Designing an antibody Fv against PqqD

The target is the bacterial pyrroloquinoline quinone biosynthesis peptide chaperone PqqD.

Target sequence (residues written without a prefix): MPDTSATWRPRLASKARLRWDNVEKRHMLVFPEAALLLNETAAEILKLCDGERTVEEIVNTLAHQFVGTDRTLMAEEVMDLLTRIRTRGLLET

Starting Fv (heavy chain H: and light chain L:, each numbered sequentially): VH: QVKLQQSGAEFVKAGASVKLSCKTSGYFRLGSDIHWVKQSPGQGLEWIGEISPRKGSTNYNQKFKGKATLTVDKSSSTAYMHLNSLTSEDSAVYYCTSDLFGPLSWGQGTTVTVSS VL: DIELTQSPLSLPVSLGDQASISCTSSQSHSRQRWSYSLHWYLQKPGQSPKLLIYTVSLRDSGVPDRFSGSGSGTDFTLKISRVEAADLGIYFCSQYFNGIYTFGGGTKLEIK

Co-folded model of the target and the binder:
């Protein structure tokens, strides 16, 4: 079945870690080959990717920070972000 | 995907001002940082600055302080760049961009042509 | 401020040739382990730049494996093993450091 916001429980790949960088003042997604500098929204989403939460639950957690945002649109944006990170091999399958 | 739709070409006289727009998809409200980049004819790319609608803050390349002013209208998901006191040196293509994952995603660009 | 110097400025090729483009950073303070904020973009005629390679060597989704990036420290290289017509355009490198994006001057890949 294709992943949906109700069924997918994303988890960072074991090779990937979130780290705060005091020089660049940004979170980084660090892995053996390189690092990706993240904006604040991407970092907040990836902090919640522990394999225990569905995308819907991640959206619910974030909704308190994004007042006035359509929950369906947020779920689509989180799904798009996570699909892109997965395509780079940085989420567990 | 984040899409950045920029306003149309501008033909303006030296000394005038112009306001360029960049409409986002609206999917990453409040959390999307928007950058602006200048591409002069036959030249490379220059980073102008960024605006963080979520933090309400801007950060400018020193070269463009006084020339460029960045604002955002959250209700329309539109970022703006105001360029003042235009000269022929300001004739260029201007891009808005997003850095969600570090690498930039680019709008289609807006050409500004300044005549004497 | 850092500077990124690209060479050559123009690279005339025949289709099927190998091409090599250089990007050199003036940055003196590198976090070598994860300071790979160096990215490569291709700008085709009439289009905006599009991501090719991120973090020095990783291809963006859909980018053919004839494109490869390498480098460390201050010296970085983009190689195209067999140039196709779709590869023609201007190549830019970029780097992020201390809140600032910096771009190389561009390399135009064109037919002889």
């Amino acid at each position: 079945m294709p992943d949906t916001s109700a069924t997918w429980r994303p988890r960072l790949a074991s090779k990937a870690r979130l780290r705060w960088d005091n020089v660049e003042k940004r979170h980084m997604l660090v892995f053996p080959e390189a690092a990706l500098l993240l904006n604040e929204t991407a970092a907040e989403i990836l902090k919640l990717c522990d394999g225990e939460r569905t995308v819907e639950e991640i959206v619910n957690t974030l909704a308190h920070q994004f007042v006035g945002t359509d929950r369906t649109l947020m779920a689509e944006e989180v799904m798009d972000l996570l699909t892109r990170i997965r395509t780079r091999g940085l989420l567990e399958t | 995907q984040v899409k950045l739709q920029q306003s149309g070409a501008e033909f303006v006289k030296a000394g005038a001002s112009v306001k360029l727009s960049c409409k986002t998809s609206g999917y990453f409200r409040l959390g999307s940082d928007i950058h602006w980049v200048k591409q002069s004819p036959g030249q490379g790319l220059e980073w102008i600055g960024e605006i963080s609608p979520r933090k309400g803050s801007t950060n400018y390349n020193q070269k463009f302080k006084g020339k460029a002013t960045l604002t955002v209208d959250k209700s329309s998901s539109t970022a703006y760049m105001h360029l003042n006191s235009l000269t022929s040196e300001d004739s260029a293509v201007y891009y808005c961009t997003s850095d969600l994952f570090g690498p930039l995603s680019w709008g289609q660009g807006t050409t500004v042509t300044v005549s004497s | 401020d850092i500077e990124l110097t690209q060479s050559p400025l123009s690279l005339p090729v025949s289709l099927g040739d190998q091409a090599s483009i250089s990007c050199t950073s003036s940055q003196s303070h590198s976090r070598q382990r994860w300071s790979y904020s160096l990215h490569w973009y291709l700008q085709k005629p009439g289009q905006s730049p599009k991501l090719l390679i991120y973090t020095v060597s990783l291809r963006d989704s859909g980018v053919p494996d004839r494109f490869s990036g390498s480098g460390s420290g201050t010296d970085f290289t983009l190689k195209i093993s067999r140039v196709e017509a779709a590869d023609l355009g201007i190549y830019f490198c970029s780097q992020y450091f201390n809140g600032i994006y910096t771009f190389g001057g561009g390399t135009k890949l064109e037919i002889k």

Nothing here is measured in a lab; every structure and outcome is a computed prediction.

1. The first candidate carries H:G102F, at a glycine whose backbone hydrogen-bonds to that of Leu37. With this swap, predicted binding appears unaffected, so the starting design remains the baseline. The bond disappears, but the ring rests on Leu36 and H:Asp99 gains a backbone hydrogen bond with Asn39, which may compensate.

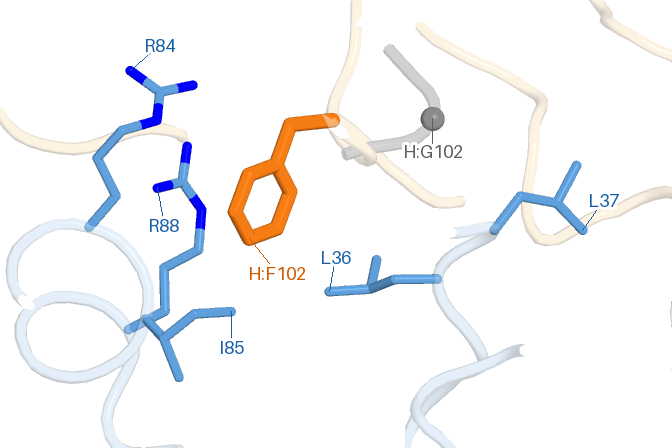
H:G102F near Leu36 and Leu37, with the old residue in gray, the new in orange and the target's residues in blue. Here and below, any dashes link polar atoms that lie close in one sampled model; the text counts only contacts that most of the models share.

2. In H:Y27D + H:R54D + H:L100V, the original tyrosine touches Leu73, the arginine engages Glu44, Gln65 and Phe66, and the leucine meets Asn39 and Leu81. This candidate is predicted to underperform the baseline by far. No reliable pose emerges and no swap is isolated, although an aspartate facing Glu44 could turn attraction into repulsion.

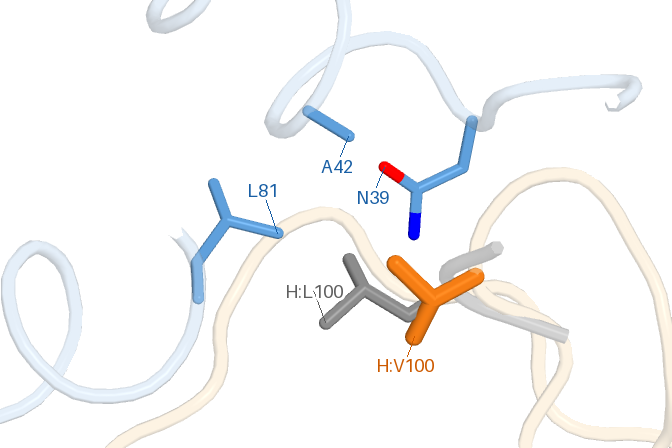
H:L100V near Asn39, Ala42 and Leu81, with the variant overlaid on the earlier pose.

3. H:D99K reverses the charge of an aspartate that only grazes Arg26 and Asn39. Given this swap, the variant is expected to roughly equal the baseline, which stays. The lysine makes a backbone hydrogen bond with Asn39 but sits near the positive Arg26, and H:Arg54 loses its salt bridge. New packing of H:Phe28 against Thr41, Ile45 and Met74 may offset these costs.

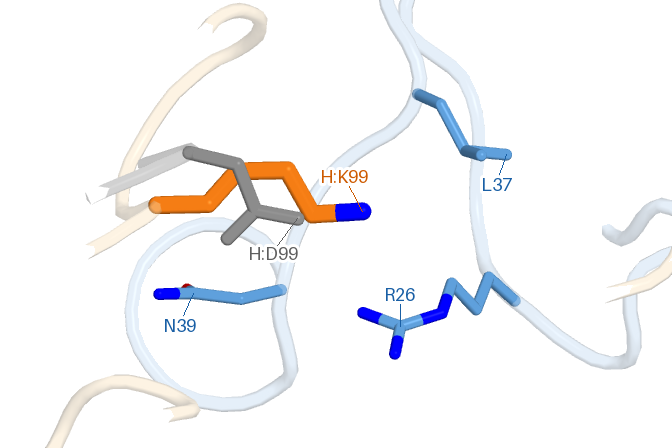
H:D99K beside Arg26, Leu37 and Asn39.

4. H:Y27T + H:F28N + L:Y36F changes three aromatics: H:Tyr27 lies on Leu73, H:Phe28 has no stable contact, and L:Tyr36 lies on Ala34. Predicted affinity after these swaps is greatly reduced. The binder cannot be placed with confidence, so contacts offer no explanation. Losing two neighboring rings might destabilize CDR-H1.

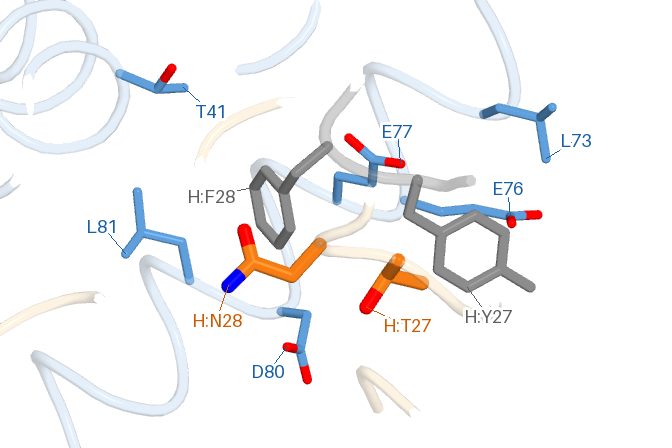
H:Y27T + H:F28N near Thr41, Leu73 and Glu77, overlaid on the earlier pose.

5. H:L30R puts a charge in place of a leucine resting on Phe66. Modeling suggests that the binder retains its affinity, and the baseline stands. The arginine merely brushes Thr41, while L:Arg31 picks up Val23 and L:Thr55 leaves Ala34. The leucine's contact therefore seems dispensable.

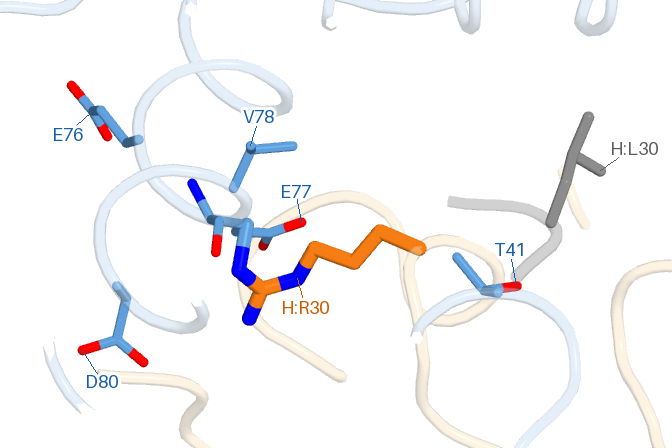
H:L30R near Thr41, Glu77 and Asp80, with the old binder overlaid on the new pose.

6. In H:R29F + H:L30I + L:Y36I, the original arginine skims residues from Phe66 to Glu77, the leucine touches Phe66, and the tyrosine touches Ala34. With these swaps, predicted binding appears enhanced, and the candidate becomes the baseline. The pose shifts: L:Ile36 packs against Ala35, H:Ile30 grazes Thr69, and H:Phe29 finds no lasting partner. Salt bridges to Glu40 and Glu44 disappear, so the contacts do not readily explain the gain, and no single swap can take the credit.

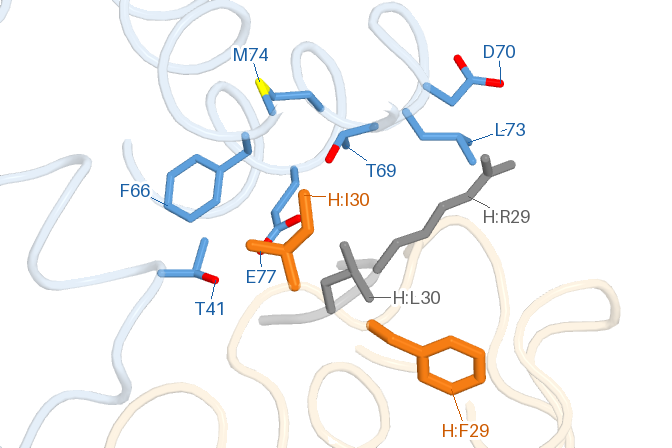
H:R29F + H:L30I near Phe66, Thr69, Leu73 and Glu77.

7. H:F28L + H:I30T + H:L100V shrinks three side chains. The phenylalanine rests on Thr69, the isoleucine grazes it, and the leucine has a backbone hydrogen bond with Asn39. The candidate underperforms the baseline in the prediction. H:Leu28 and H:Thr30 both meet Glu77, while H:Val100 loses the bond and makes only glancing contacts. Smaller side chains may fill this surface less well, though their effects cannot be separated.

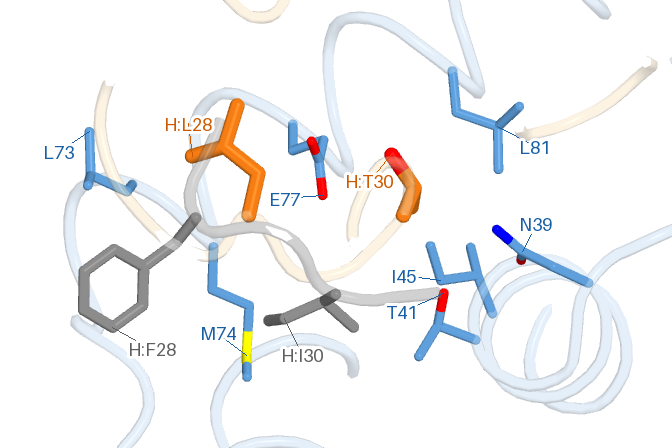
H:F28L + H:I30T near Thr41, Met74 and Glu77.

8. H:F101R replaces a CDR-H3 ring lying against Arg84. Given this swap, the variant is expected to fall far short of the baseline in binding. The arginine pairs with Asp80 but sits close to the like charge of Arg84. Repulsion and the loss of the ring probably outweigh both this salt bridge and new ones to Arg26.

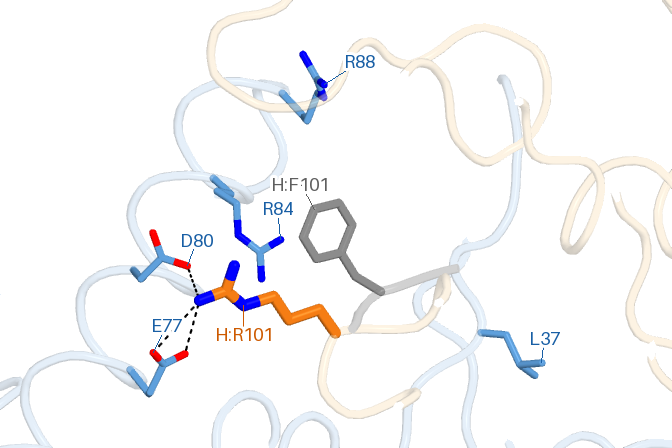
H:F101R near Asp80, Arg84 and Arg88.

9. L:Y96R alters a CDR-L3 tyrosine that touches Glu24 and Leu37 and hydrogen-bonds to Arg26. Predicted affinity after the swap is improved, making this the baseline. The arginine keeps the packing and adds a salt bridge to Glu24, a likely source of the gain. It lies near Arg26, but H:Asp33 and H:Glu50 now pair with that residue and may soften the repulsion.

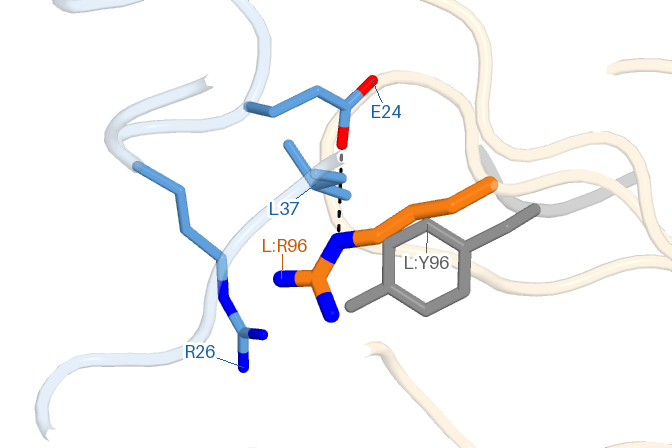
L:Y96R beside Glu24, Arg26 and Leu37.

10. In H:Y27V + L:H29I + L:S35M, the original tyrosine contacts Glu77, the histidine contacts Val23, and the serine skims Ala35. Modeling suggests that affinity is retained, so the baseline stays. Valine still reaches Glu77, methionine only skims Ala35, and isoleucine lets go of Val23. L:Arg31 may compensate by engaging Val23 and Asp21.

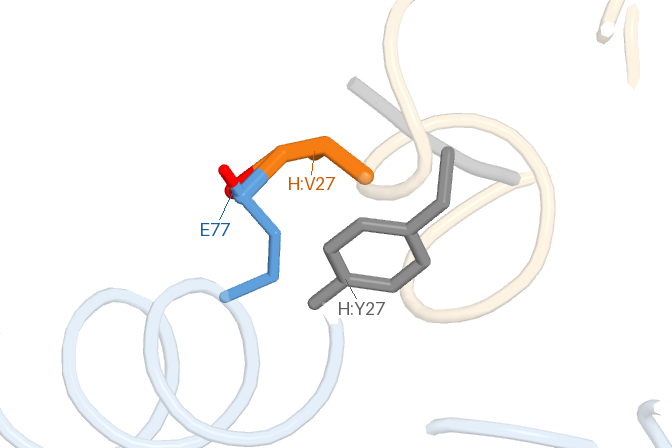
H:Y27V beside Glu77, with the old binder overlaid on the new pose.

11. H:D33Y exchanges a CDR-H1 aspartate that forms a salt bridge with Arg26. In its presence, predicted binding appears enhanced, and this candidate becomes the baseline. The tyrosine lies against Arg26 and Asn39, and the pose shifts. H:Gly31 now makes backbone-to-backbone hydrogen bonds with Glu40 and Thr41, and H:Ser52 bonds to Glu40. The ring probably seats the loop better, while H:Glu50 still supplies a countercharge for Arg26.

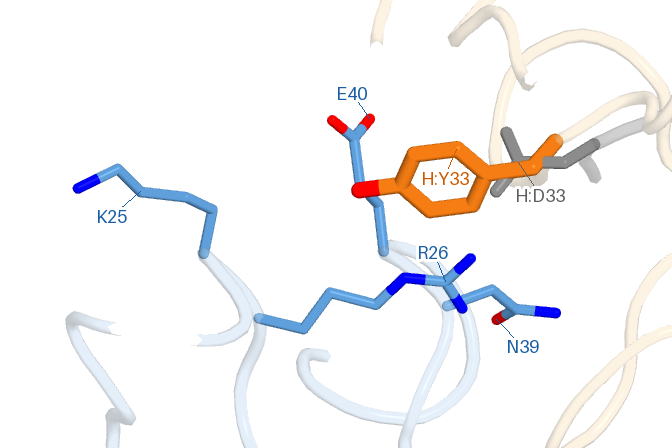
H:D33Y near Arg26, Asn39 and Glu40.

12. H:F101L substitutes a smaller hydrophobic side chain for the ring, which now rests on Leu36 and Leu38. The candidate is predicted to underperform the baseline by a wide margin. Leucine settles instead against Leu81, Arg84 and Ile85, while H:Ser52 and L:Trp34 lose contacts. Since arginine also fares poorly here, the position seems to need the ring's size and shape, beyond simple hydrophobicity.

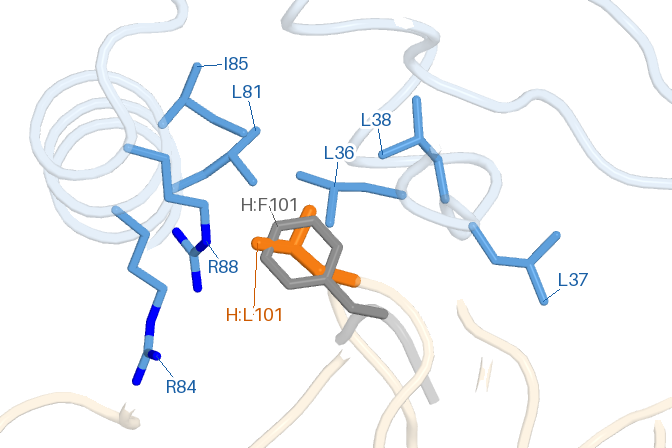
H:F101L among Leu36, Leu38, Leu81, Arg84 and Ile85.

13. L:Y101F removes the hydroxyl from a tyrosine that just reaches Leu37. Given this swap, binding is expected to match the baseline, which is kept. The phenylalanine has no persistent contact, and some CDR-L1 packing rearranges. The hydroxyl apparently contributes little.

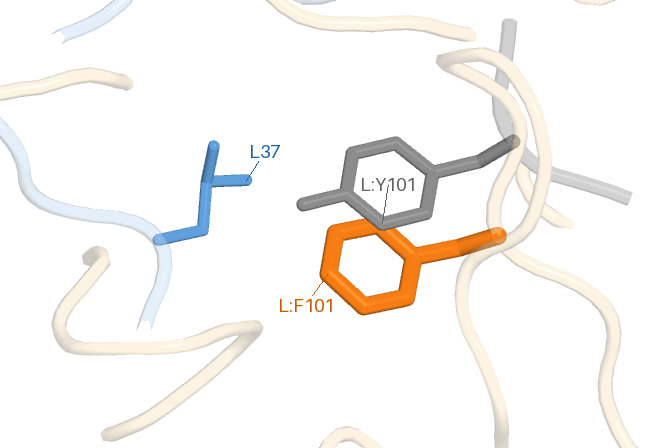
L:Y101F beside Leu37.

14. In H:Y33K + L:L58W + L:D60G, the original tyrosine lies on Arg26 and Asn39, the leucine touches Arg88, and the aspartate pairs with Arg84. Computed affinity after these swaps is sharply reduced. Tryptophan spreads across Phe31, Arg88 and Leu90, but lysine scarcely reaches Arg26 and glycine gives up the salt bridge. Lost ring packing and a more positive binder facing arginines are plausible causes, though neither is isolated.

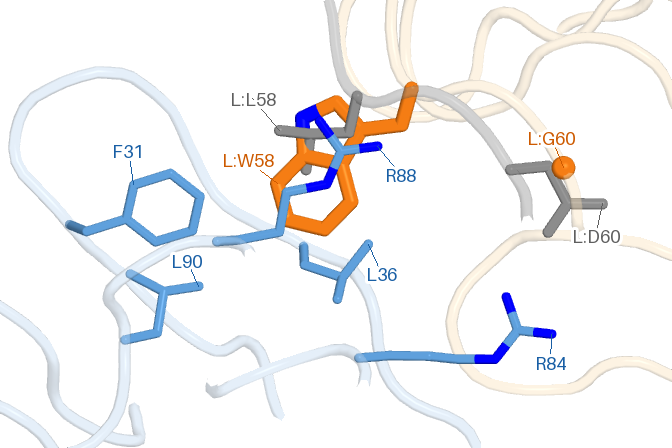
L:L58W + L:D60G near Phe31, Arg84, Arg88 and Leu90.

15. H:I30F + L:S35G + L:S61Q changes an isoleucine that brushes Glu40 and Phe66, and two serines without stable contacts. Modeling suggests that the binder loses affinity. Phenylalanine packs against Phe66, glutamine hydrogen-bonds to Arg84, and glycine stays unengaged, while H:Phe28 loses Glu77 and L:Trp34 loses Glu33. These mixed changes do not clearly explain the decline.

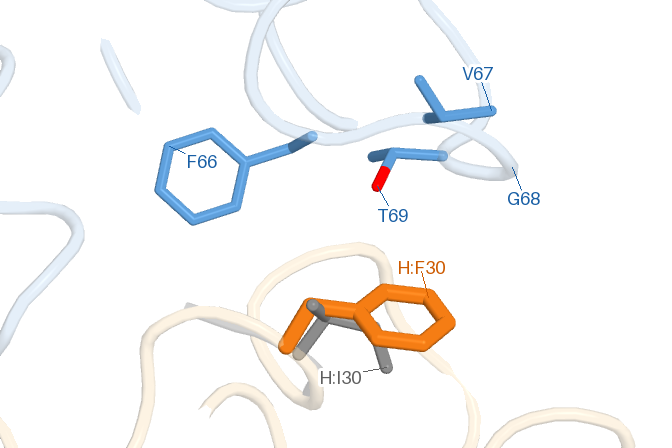
H:I30F near Phe66, Val67, Gly68 and Thr69.

16. L:S37T adds a methyl group to a CDR-L1 serine with no regular target partner. With this swap, predicted binding appears unaffected, and the baseline stands. Threonine is equally unengaged, which probably explains the tolerance, although nearby L:Trp34 trades Glu33 and Ala34 for Glu24.

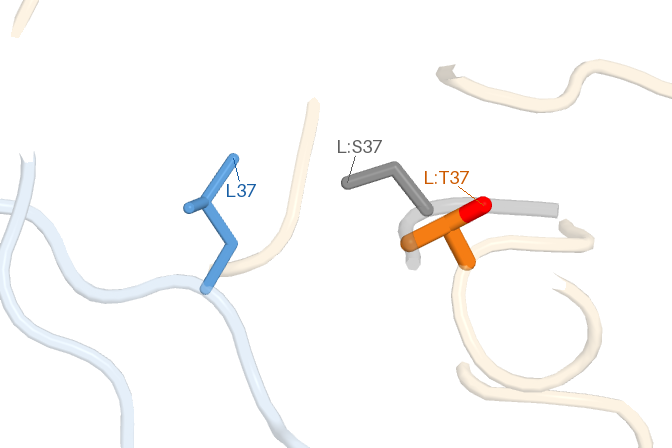
L:S37T with the target's Leu37.

The best design is candidate 11, which carries H:R29F + H:L30I + H:D33Y + L:Y36I + L:Y96R. It is predicted to bind far better than the starting Fv, with a confidently modeled interface.

Final sequence: VH: QVKLQQSGAEFVKAGASVKLSCKTSGYFFIGSYIHWVKQSPGQGLEWIGEISPRKGSTNYNQKFKGKATLTVDKSSSTAYMHLNSLTSEDSAVYYCTSDLFGPLSWGQGTTVTVSS VL: DIELTQSPLSLPVSLGDQASISCTSSQSHSRQRWSISLHWYLQKPGQSPKLLIYTVSLRDSGVPDRFSGSGSGTDFTLKISRVEAADLGIYFCSQRFNGIYTFGGGTKLEIK

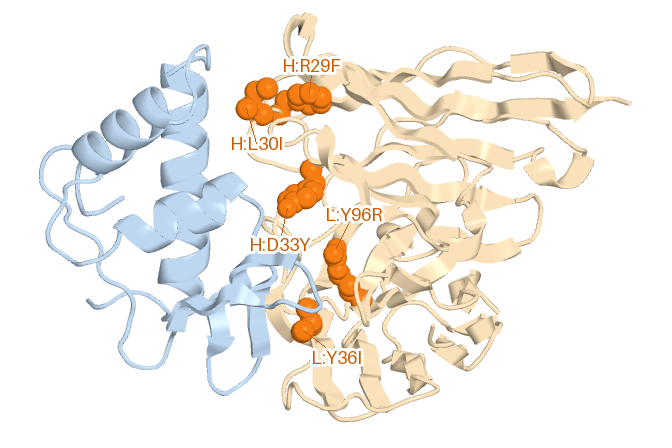
The final complex, with the target in pale blue, the binder in pale orange and the side chains that differ from the start as orange spheres.

Against PqqD, the predictions most clearly favor three side chains, each supported by single swaps. H:101 prefers phenylalanine against Leu36 and Leu38. H:33 prefers tyrosine over Arg26 and Asn39, even at the price of a salt bridge. L:96 prefers arginine, which can both touch Leu37 and pair with Glu24. Hydrophobic H:Phe29, H:Ile30 and L:Ile36 are favored only as a group.

The rest of the modeled interface is less directly tested. H:Phe28 lies among Thr41, Phe66 and Met74, H:Leu100 meets Leu81, and L:Trp34 covers Pro32 to Ala34, suggesting a preference for bulky nonpolar groups there. The H:Gly31 backbone holds Glu40 and Thr41. Opposite charges pair up as well: H:Glu50 and H:Asp99 with Arg26, L:Asp60 with Arg84, and H:Arg54 and H:Lys55 with Glu40.

The predictions disfavor trading the H:101 ring for arginine or leucine. They also warn, less specifically, against the combinations that shrink H:Phe28 or H:Leu100, or that remove H:Tyr33 together with L:Asp60. Added salt bridges or bulk alone do not ensure better predicted binding, so the central aromatic packing is the first thing to preserve.